# Designing a minibinder against a Geobacter 4Fe-4S dicluster protein

The target is a 4Fe-4S dicluster domain-containing protein from Geobacter.

Target sequence: MPKGVLTLPNEGERTAIGRARLIRDRCLVREGCSICIERCPEGALTLIFGRTIRVSKRRCTGCGGCRHACPAKPKAMSIEPLNGRP

Starting binder sequence: SKEEKESLIKSAESLVSRMFDQLEDNIDLMKEYPAEEAEEFEKKGKKIIKKVFKFGSEFVKDDDDSPESMKKFKKTMKKFAKQWKKLINP

Backbone model:
């Protein structure tokens, strides 16, 4: 029996319009903030040692939810384009 | 010194980040493997990452920046990196 799973492309690679990148200097994670981690629909964000946040290349779609939810001013999350084309 | 400890902590952050990336990449490469083998690999990988996380977190919280403390940390992280290397390149 086949598994019955529709085989989708790697979700991050096919549907991504960008990639989240943390700007450490702006991030409030050392002050206890974890809002972007809580709001990421793909589970792409991981807290490391209470000091920084890793963005999973595989899981991130570039949706911008983490940037939108970020309380830092200026925002500590940036959405970078996947293609550098002009 | 505090600067040396900060540098070691940043190196440990980078190591953990690379471990996660490598785990994900290898699981993708194992799509055609039996599910049991992929699950065993992921379980072993997560176990090593959990140890590094715990040890790194303790080092970050500790006020000790003595040469002895940093030497211990380097030695232990090197051991974890070696275990990781064996898992990724059997």

All structures and effects described here come from computational prediction, and real binding may differ.

## The helical face around target Ile48 and Phe49

The first candidate carries Phe53Met and is predicted to bind better than the starting design. In the binder's second helix, Phe53 rests against Leu47 and Ile48 of a target strand, whereas methionine keeps only Ile48. A flexible nonpolar chain may fit here more easily than a rigid ring, though the contacts alone do not explain the gain. This candidate becomes the baseline, the best design so far, on which further mutations are made.

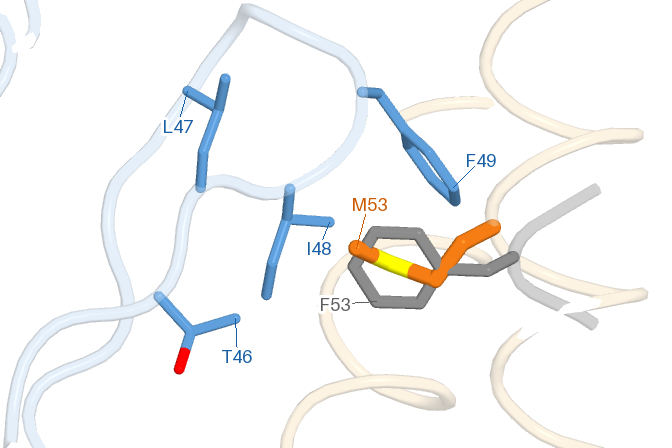
Phe53Met beside target Thr46, Leu47, Ile48 and Phe49, with the old side chain in gray, the new one in orange and target residues in blue. Here and below, any dashes link polar atoms that lie close in one sampled model; a bond that most other predictions lack is treated as absent in the text.

Glu13Tyr + Glu24Trp + Ser57Phe is predicted to bind far worse. The complex cannot be modelled reliably, so only the old contacts are informative. In the binder's first helix, Glu13 forms salt bridges with target Arg24 and Arg51, while Glu24 pairs with Arg54 and hydrogen-bonds to Ser56. Binder Ser57, in the second helix, only grazes target Phe49. Lost charge pairing and crowding by aromatic rings are both plausible causes, and the baseline stands.

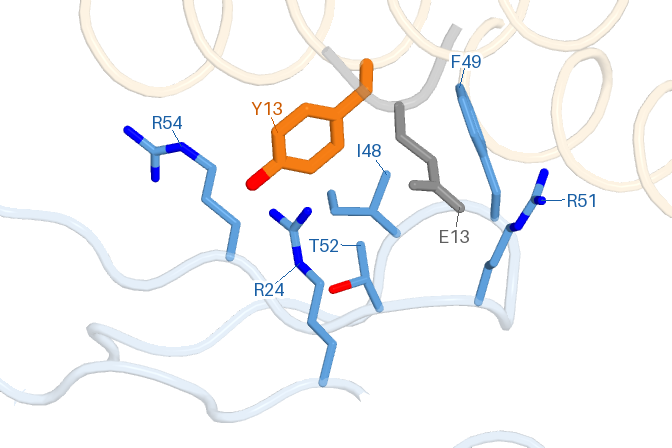
Glu13Tyr with target Arg24, Ile48, Phe49, Arg51, Thr52 and Arg54.

With Ile9Gln + Ser17Tyr + Lys31Phe, predicted binding is worse. Gln9 keeps isoleucine's contact with target Arg51 and adds a hydrogen bond. Tyr17 reaches much further than serine, lying against target Thr52 and Arg54 and hydrogen-bonding to Thr52 and the Ile53 backbone. Phe31, in a binder loop, merely brushes the target. However, binder Glu13 loses target Ile48, and binder Lys46 comes near the like-charged target Arg59. These changes may outweigh the new bonds, and the candidate is dropped.

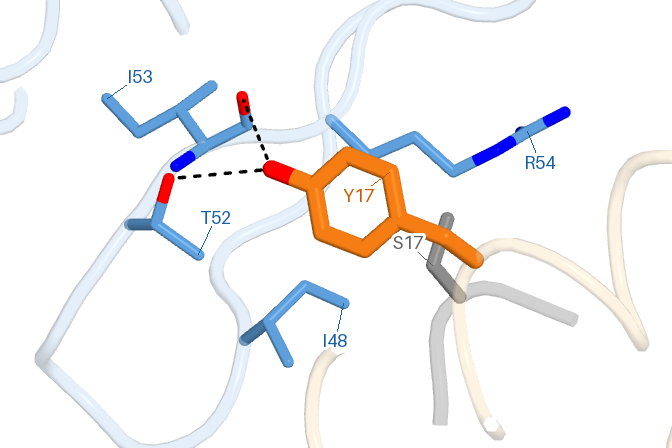
Ser17Tyr with target Ile48, Thr52, Ile53 and Arg54.

## The rim near target Arg30 and Arg24, and the binder's loop

Glu6Ala leaves predicted binding about the same. Near the start of the first helix, Glu6 makes salt bridges with target Arg30 and Arg51, while alanine hardly reaches Arg51. Charge pairs at an interface's edge compete with water, which may be why these seem dispensable. The baseline keeps Glu6.

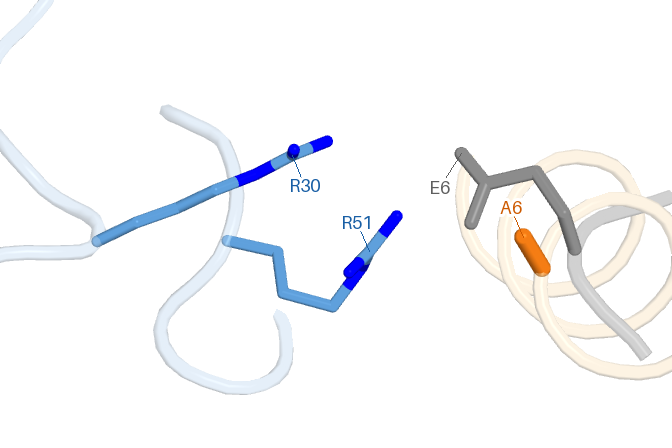
Glu6Ala with target Arg30 and Arg51.

The candidate Lys10Tyr + Glu32Gly + Lys86Arg is predicted to bind better. Binder Lys10 has only slight contact with target Arg51, but Tyr10 lies against target Arg24, and binder Ser17 settles against target Arg54. Binder positions 32, in the loop, and 86, in the third helix, have no lasting target contact before or after. Replacing a positive charge with an aromatic ring suits an arginine-rich surface, so Tyr10 is the likeliest contributor, although it is not tested alone. All three mutations enter the baseline.

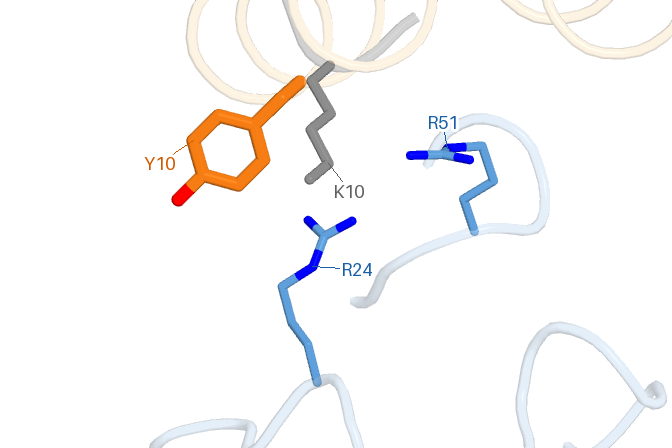
Lys10Tyr with target Arg24 and Arg51.

For Lys31Met, the prediction is essentially unchanged. The loop lysine has no stable partner, and methionine only skims target Pro2 and Lys3. Binder Glu24 gains contact with target Arg58 but loses a salt bridge to Arg59, and binder Asp25 loses its pairing with Arg58. These peripheral pairings appear to matter little, and the mutation is not kept.

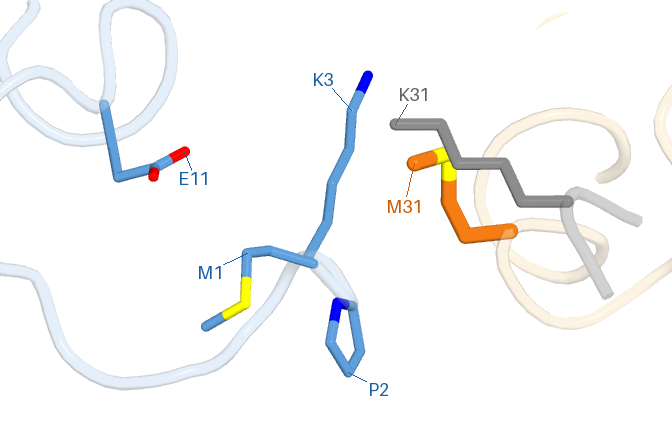
Lys31Met with target Met1, Pro2, Lys3 and Glu11.

## Nonpolar contacts along the target strands

Ala12Gly + Val16Ile + Phe20Trp, all in the first helix, is predicted to bind worse. Without its methyl group, position 12 nearly loses target Phe49, while Ile16 touches Ile48 and Phe49 just as valine does. Phe20 spans target Thr46 and Arg54, but tryptophan retains only Arg54. Binder Met53 also loses target Ile48. The larger side chains may disturb a close fit, and glycine may weaken the helix. The baseline remains.

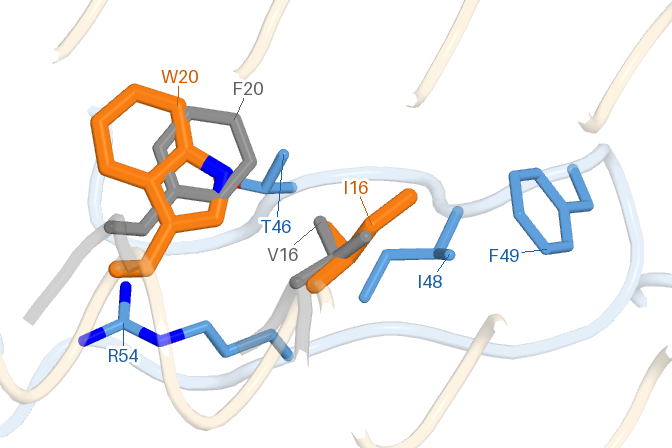
Val16Ile and Phe20Trp with target Thr46, Ile48, Phe49 and Arg54.

Ile9Thr + Phe20Val + Met53Gly shrinks three side chains and is predicted to bind far worse. Thr9 still meets target Arg51, but Val20 loses Thr46, and Gly53 gives up Ile48 for a faint touch on Phe49. Binder Ser57 moves against target Phe49, evidently without making up the loss. The candidate is discarded, and its result suggests that this region needs enough nonpolar bulk to cover the target strand.

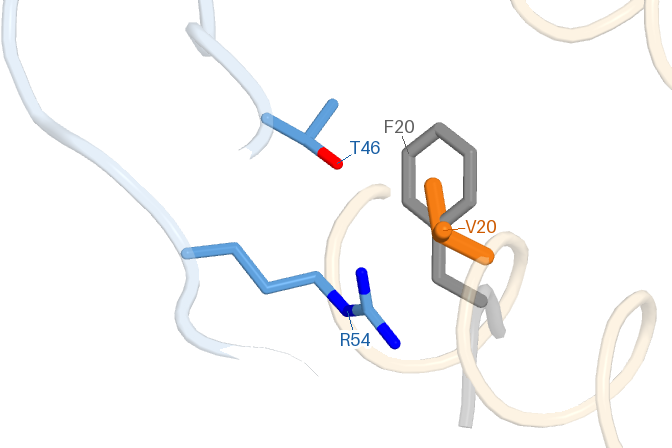
Phe20Val with target Thr46 and Arg54.

Predicted binding is better with Ile9Leu + Ser17Ile. Each position keeps its target partner, Arg51 for Leu9 and Arg54 for Ile17. Binder Phe20 now also reaches target Ile48, although binder Val60 loses Phe49 and the pairings of Glu24 with Arg59 and Asp25 with Arg58 lapse. Isoleucine offers more nonpolar surface than serine to the hydrocarbon stem of arginine, and leucine generally favors a helix. Either effect could contribute, and both mutations join the baseline.

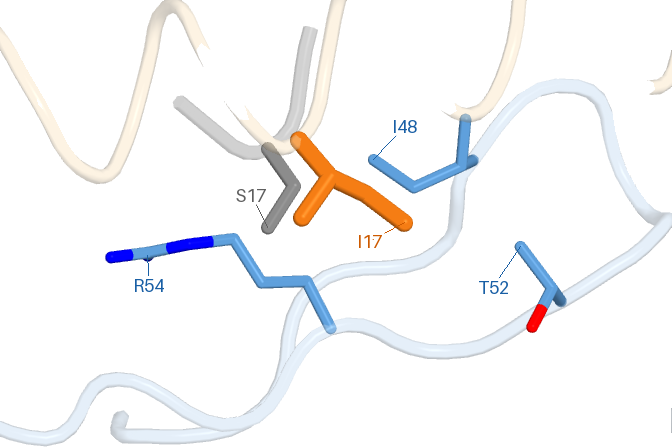
Ser17Ile with target Ile48, Thr52 and Arg54.

## The first helix and the target's arginines

Glu13Gln + Ile27Glu is predicted to bind worse. Glutamine hydrogen-bonds to target Arg51 and stays against Phe49 and Thr52, but it loses the salt bridges to Arg24 and Arg51 and the contact with Ile48. Binder position 27 goes from grazing target Arg58 to forming a salt bridge with it. The likely reading is that a new charge pair at the edge cannot replace the central ones, so the baseline is unchanged.

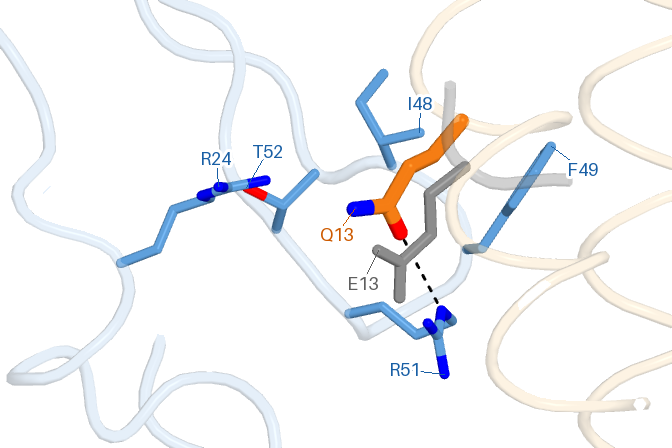
Glu13Gln with target Arg24, Ile48, Phe49, Arg51 and Thr52.

On its own, Glu24Ile is predicted to bind worse. Isoleucine still lies against target Arg58 but can form neither the salt bridge to Arg54 nor the hydrogen bond to Ser56. Because nothing else is mutated, this is direct evidence that the prediction favors glutamate here, probably for those polar contacts. Glu24 stays.

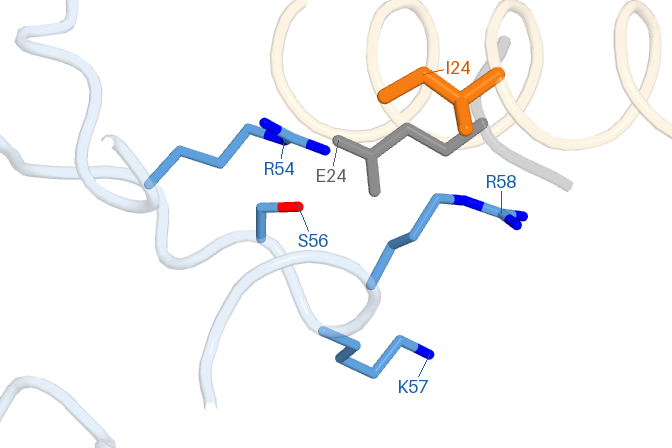
Glu24Ile with target Arg54, Ser56, Lys57 and Arg58.

The pair Glu13Val + Phe20Trp is predicted to bind far worse and is set aside. Val13 remains against target Ile48, Phe49 and Arg51, but has no charge to offer the arginines and loses Thr52. Trp20 again retains only Arg54, giving up Thr46 and Ile48. Binder Leu9 also parts from target Arg51, while Met53 gains Phe49. Charge pairing and nonpolar fit deteriorate together, which may explain the size of the drop.

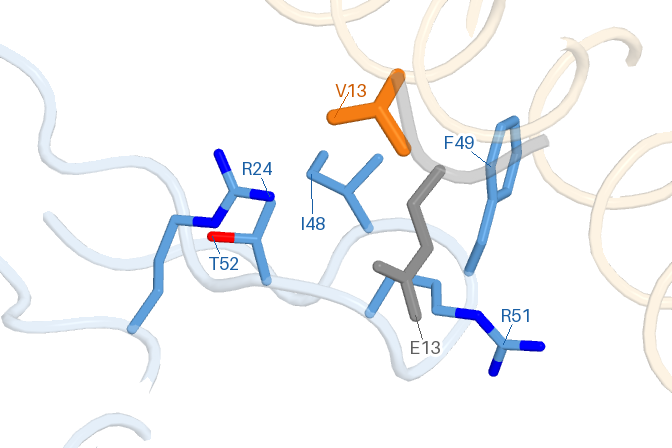
Glu13Val with target Arg24, Ile48, Phe49, Arg51 and Thr52.

For Glu13Asp + Glu24Gln + Val60Thr, the predicted result is worse binding. Asp13 preserves the salt bridges to target Arg24 and Arg51, but the shorter chain no longer nestles against Ile48 or Arg51. Gln24 keeps only target Arg58, losing Arg54 and Ser56 as isoleucine does. Thr60, in the second helix, touches target Arg51 like valine. The lost charge at position 24 could be sufficient explanation, so the cost of aspartate is uncertain. None of these mutations is kept.

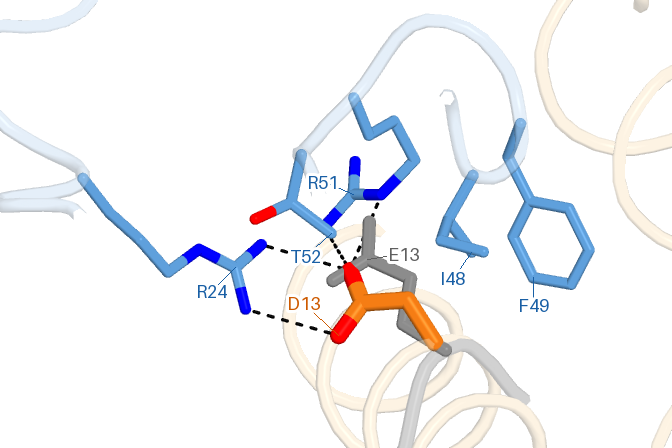
Glu13Asp with target Arg24, Ile48, Phe49, Arg51 and Thr52.

Val16Gly + Phe20Glu + Glu24Asp is predicted to bind far worse. Asp24 reproduces glutamate's contacts, and Glu20 gains a salt bridge and a backbone hydrogen bond with target Arg54. Yet Glu20 abandons Thr46 and Ile48, and Gly16 loses Ile48 and Phe49 altogether. Binder Val52 and Met53 move against target Phe49. Extra charge pairing apparently cannot substitute for the nonpolar center of the first helix, and the baseline holds.

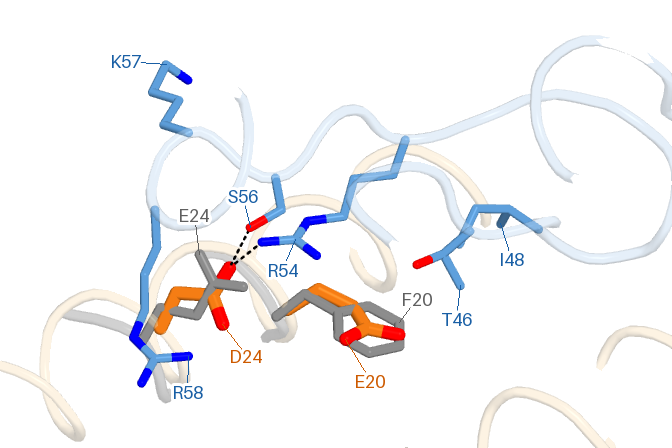
Glu24Asp and Phe20Glu with target Thr46, Ile48, Arg54, Ser56, Lys57 and Arg58.

Asp28Met makes no appreciable difference to predicted binding. At the far end of the first helix, a salt bridge with target Arg58 gives way to nonpolar contact with the same residue. This edge position seems to accept either chemistry, and Asp28 is retained.

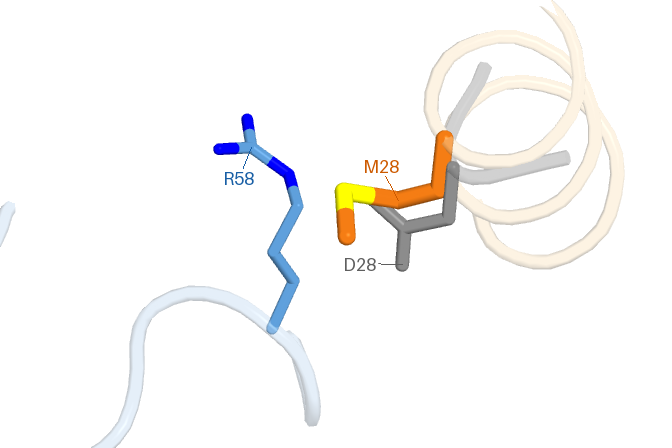
Asp28Met with target Arg58.

With Ser14Asn, predicted binding is about level with the baseline. Binder Ser14 has no persistent target contact, and asparagine only brushes target Arg24, probably too lightly to matter. The mutation is not adopted.

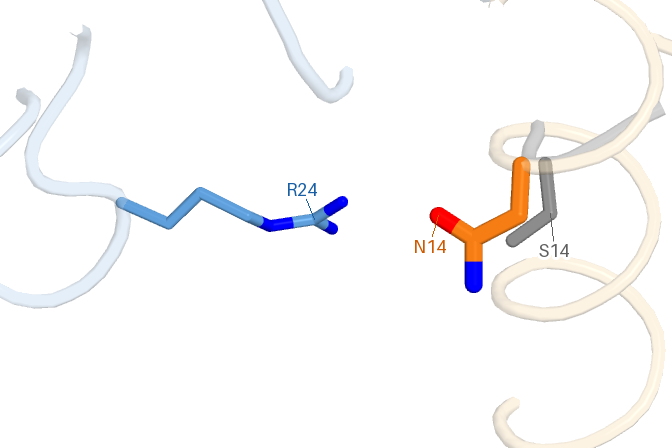
Ser14Asn with target Arg24.

## The resulting interface

The best design carries Ile9Leu + Lys10Tyr + Ser17Ile + Glu32Gly + Phe53Met + Lys86Arg. It is predicted to bind far better than the starting design, and its interface is modelled with confidence.

Final binder sequence: SKEEKESLLYSAESLVIRMFDQLEDNIDLMKGYPAEEAEEFEKKGKKIIKKVMKFGSEFVKDDDDSPESMKKFKKTMKKFAKQWKRLINP

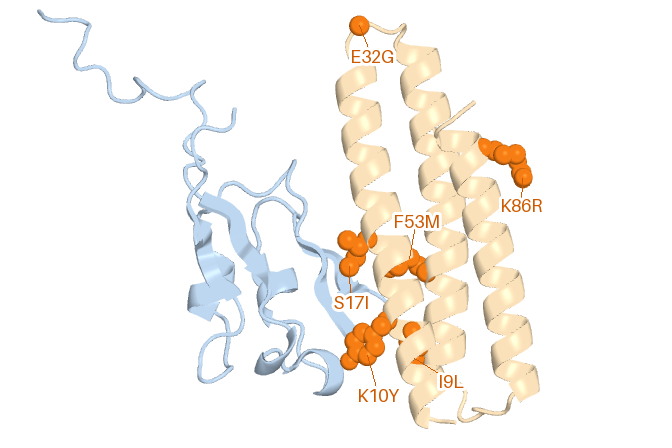
The final complex, with the target in pale blue, the binder in pale orange and side chains that differ from the start as orange spheres.

The predictions favor a binder that covers target Thr46, Ile48 and Phe49 with closely fitting nonpolar groups, supplied here by Ala12, Val16, Phe20 and Met53. Methionine is preferred to phenylalanine at position 53. Every candidate that replaces Phe20 loses Thr46 and fares worse, though always alongside other mutations.

Around this patch, the target's arginines call for well-placed acids. Binder Glu13 pairs with target Arg24 and Arg51 while its chain lies against the nonpolar patch. Binder Glu24 engages target Arg54 and Ser56, and its importance is supported by a single mutation. Binder Asp21 also pairs with Arg54 but is untested. The arginines appear to welcome nonpolar or aromatic neighbors too, as with binder Leu9 against Arg51, Tyr10 against Arg24 and Ile17 against Arg54.

Peripheral binder positions 6, 14, 28 and 31 tolerate the single mutations tried, without gain. The predictions argue against removing the charge at 13 or 24, placing glycine at 12, 16 or 53, changing the size or polarity of Phe20, and adding polar contacts at the expense of the fit around target Ile48.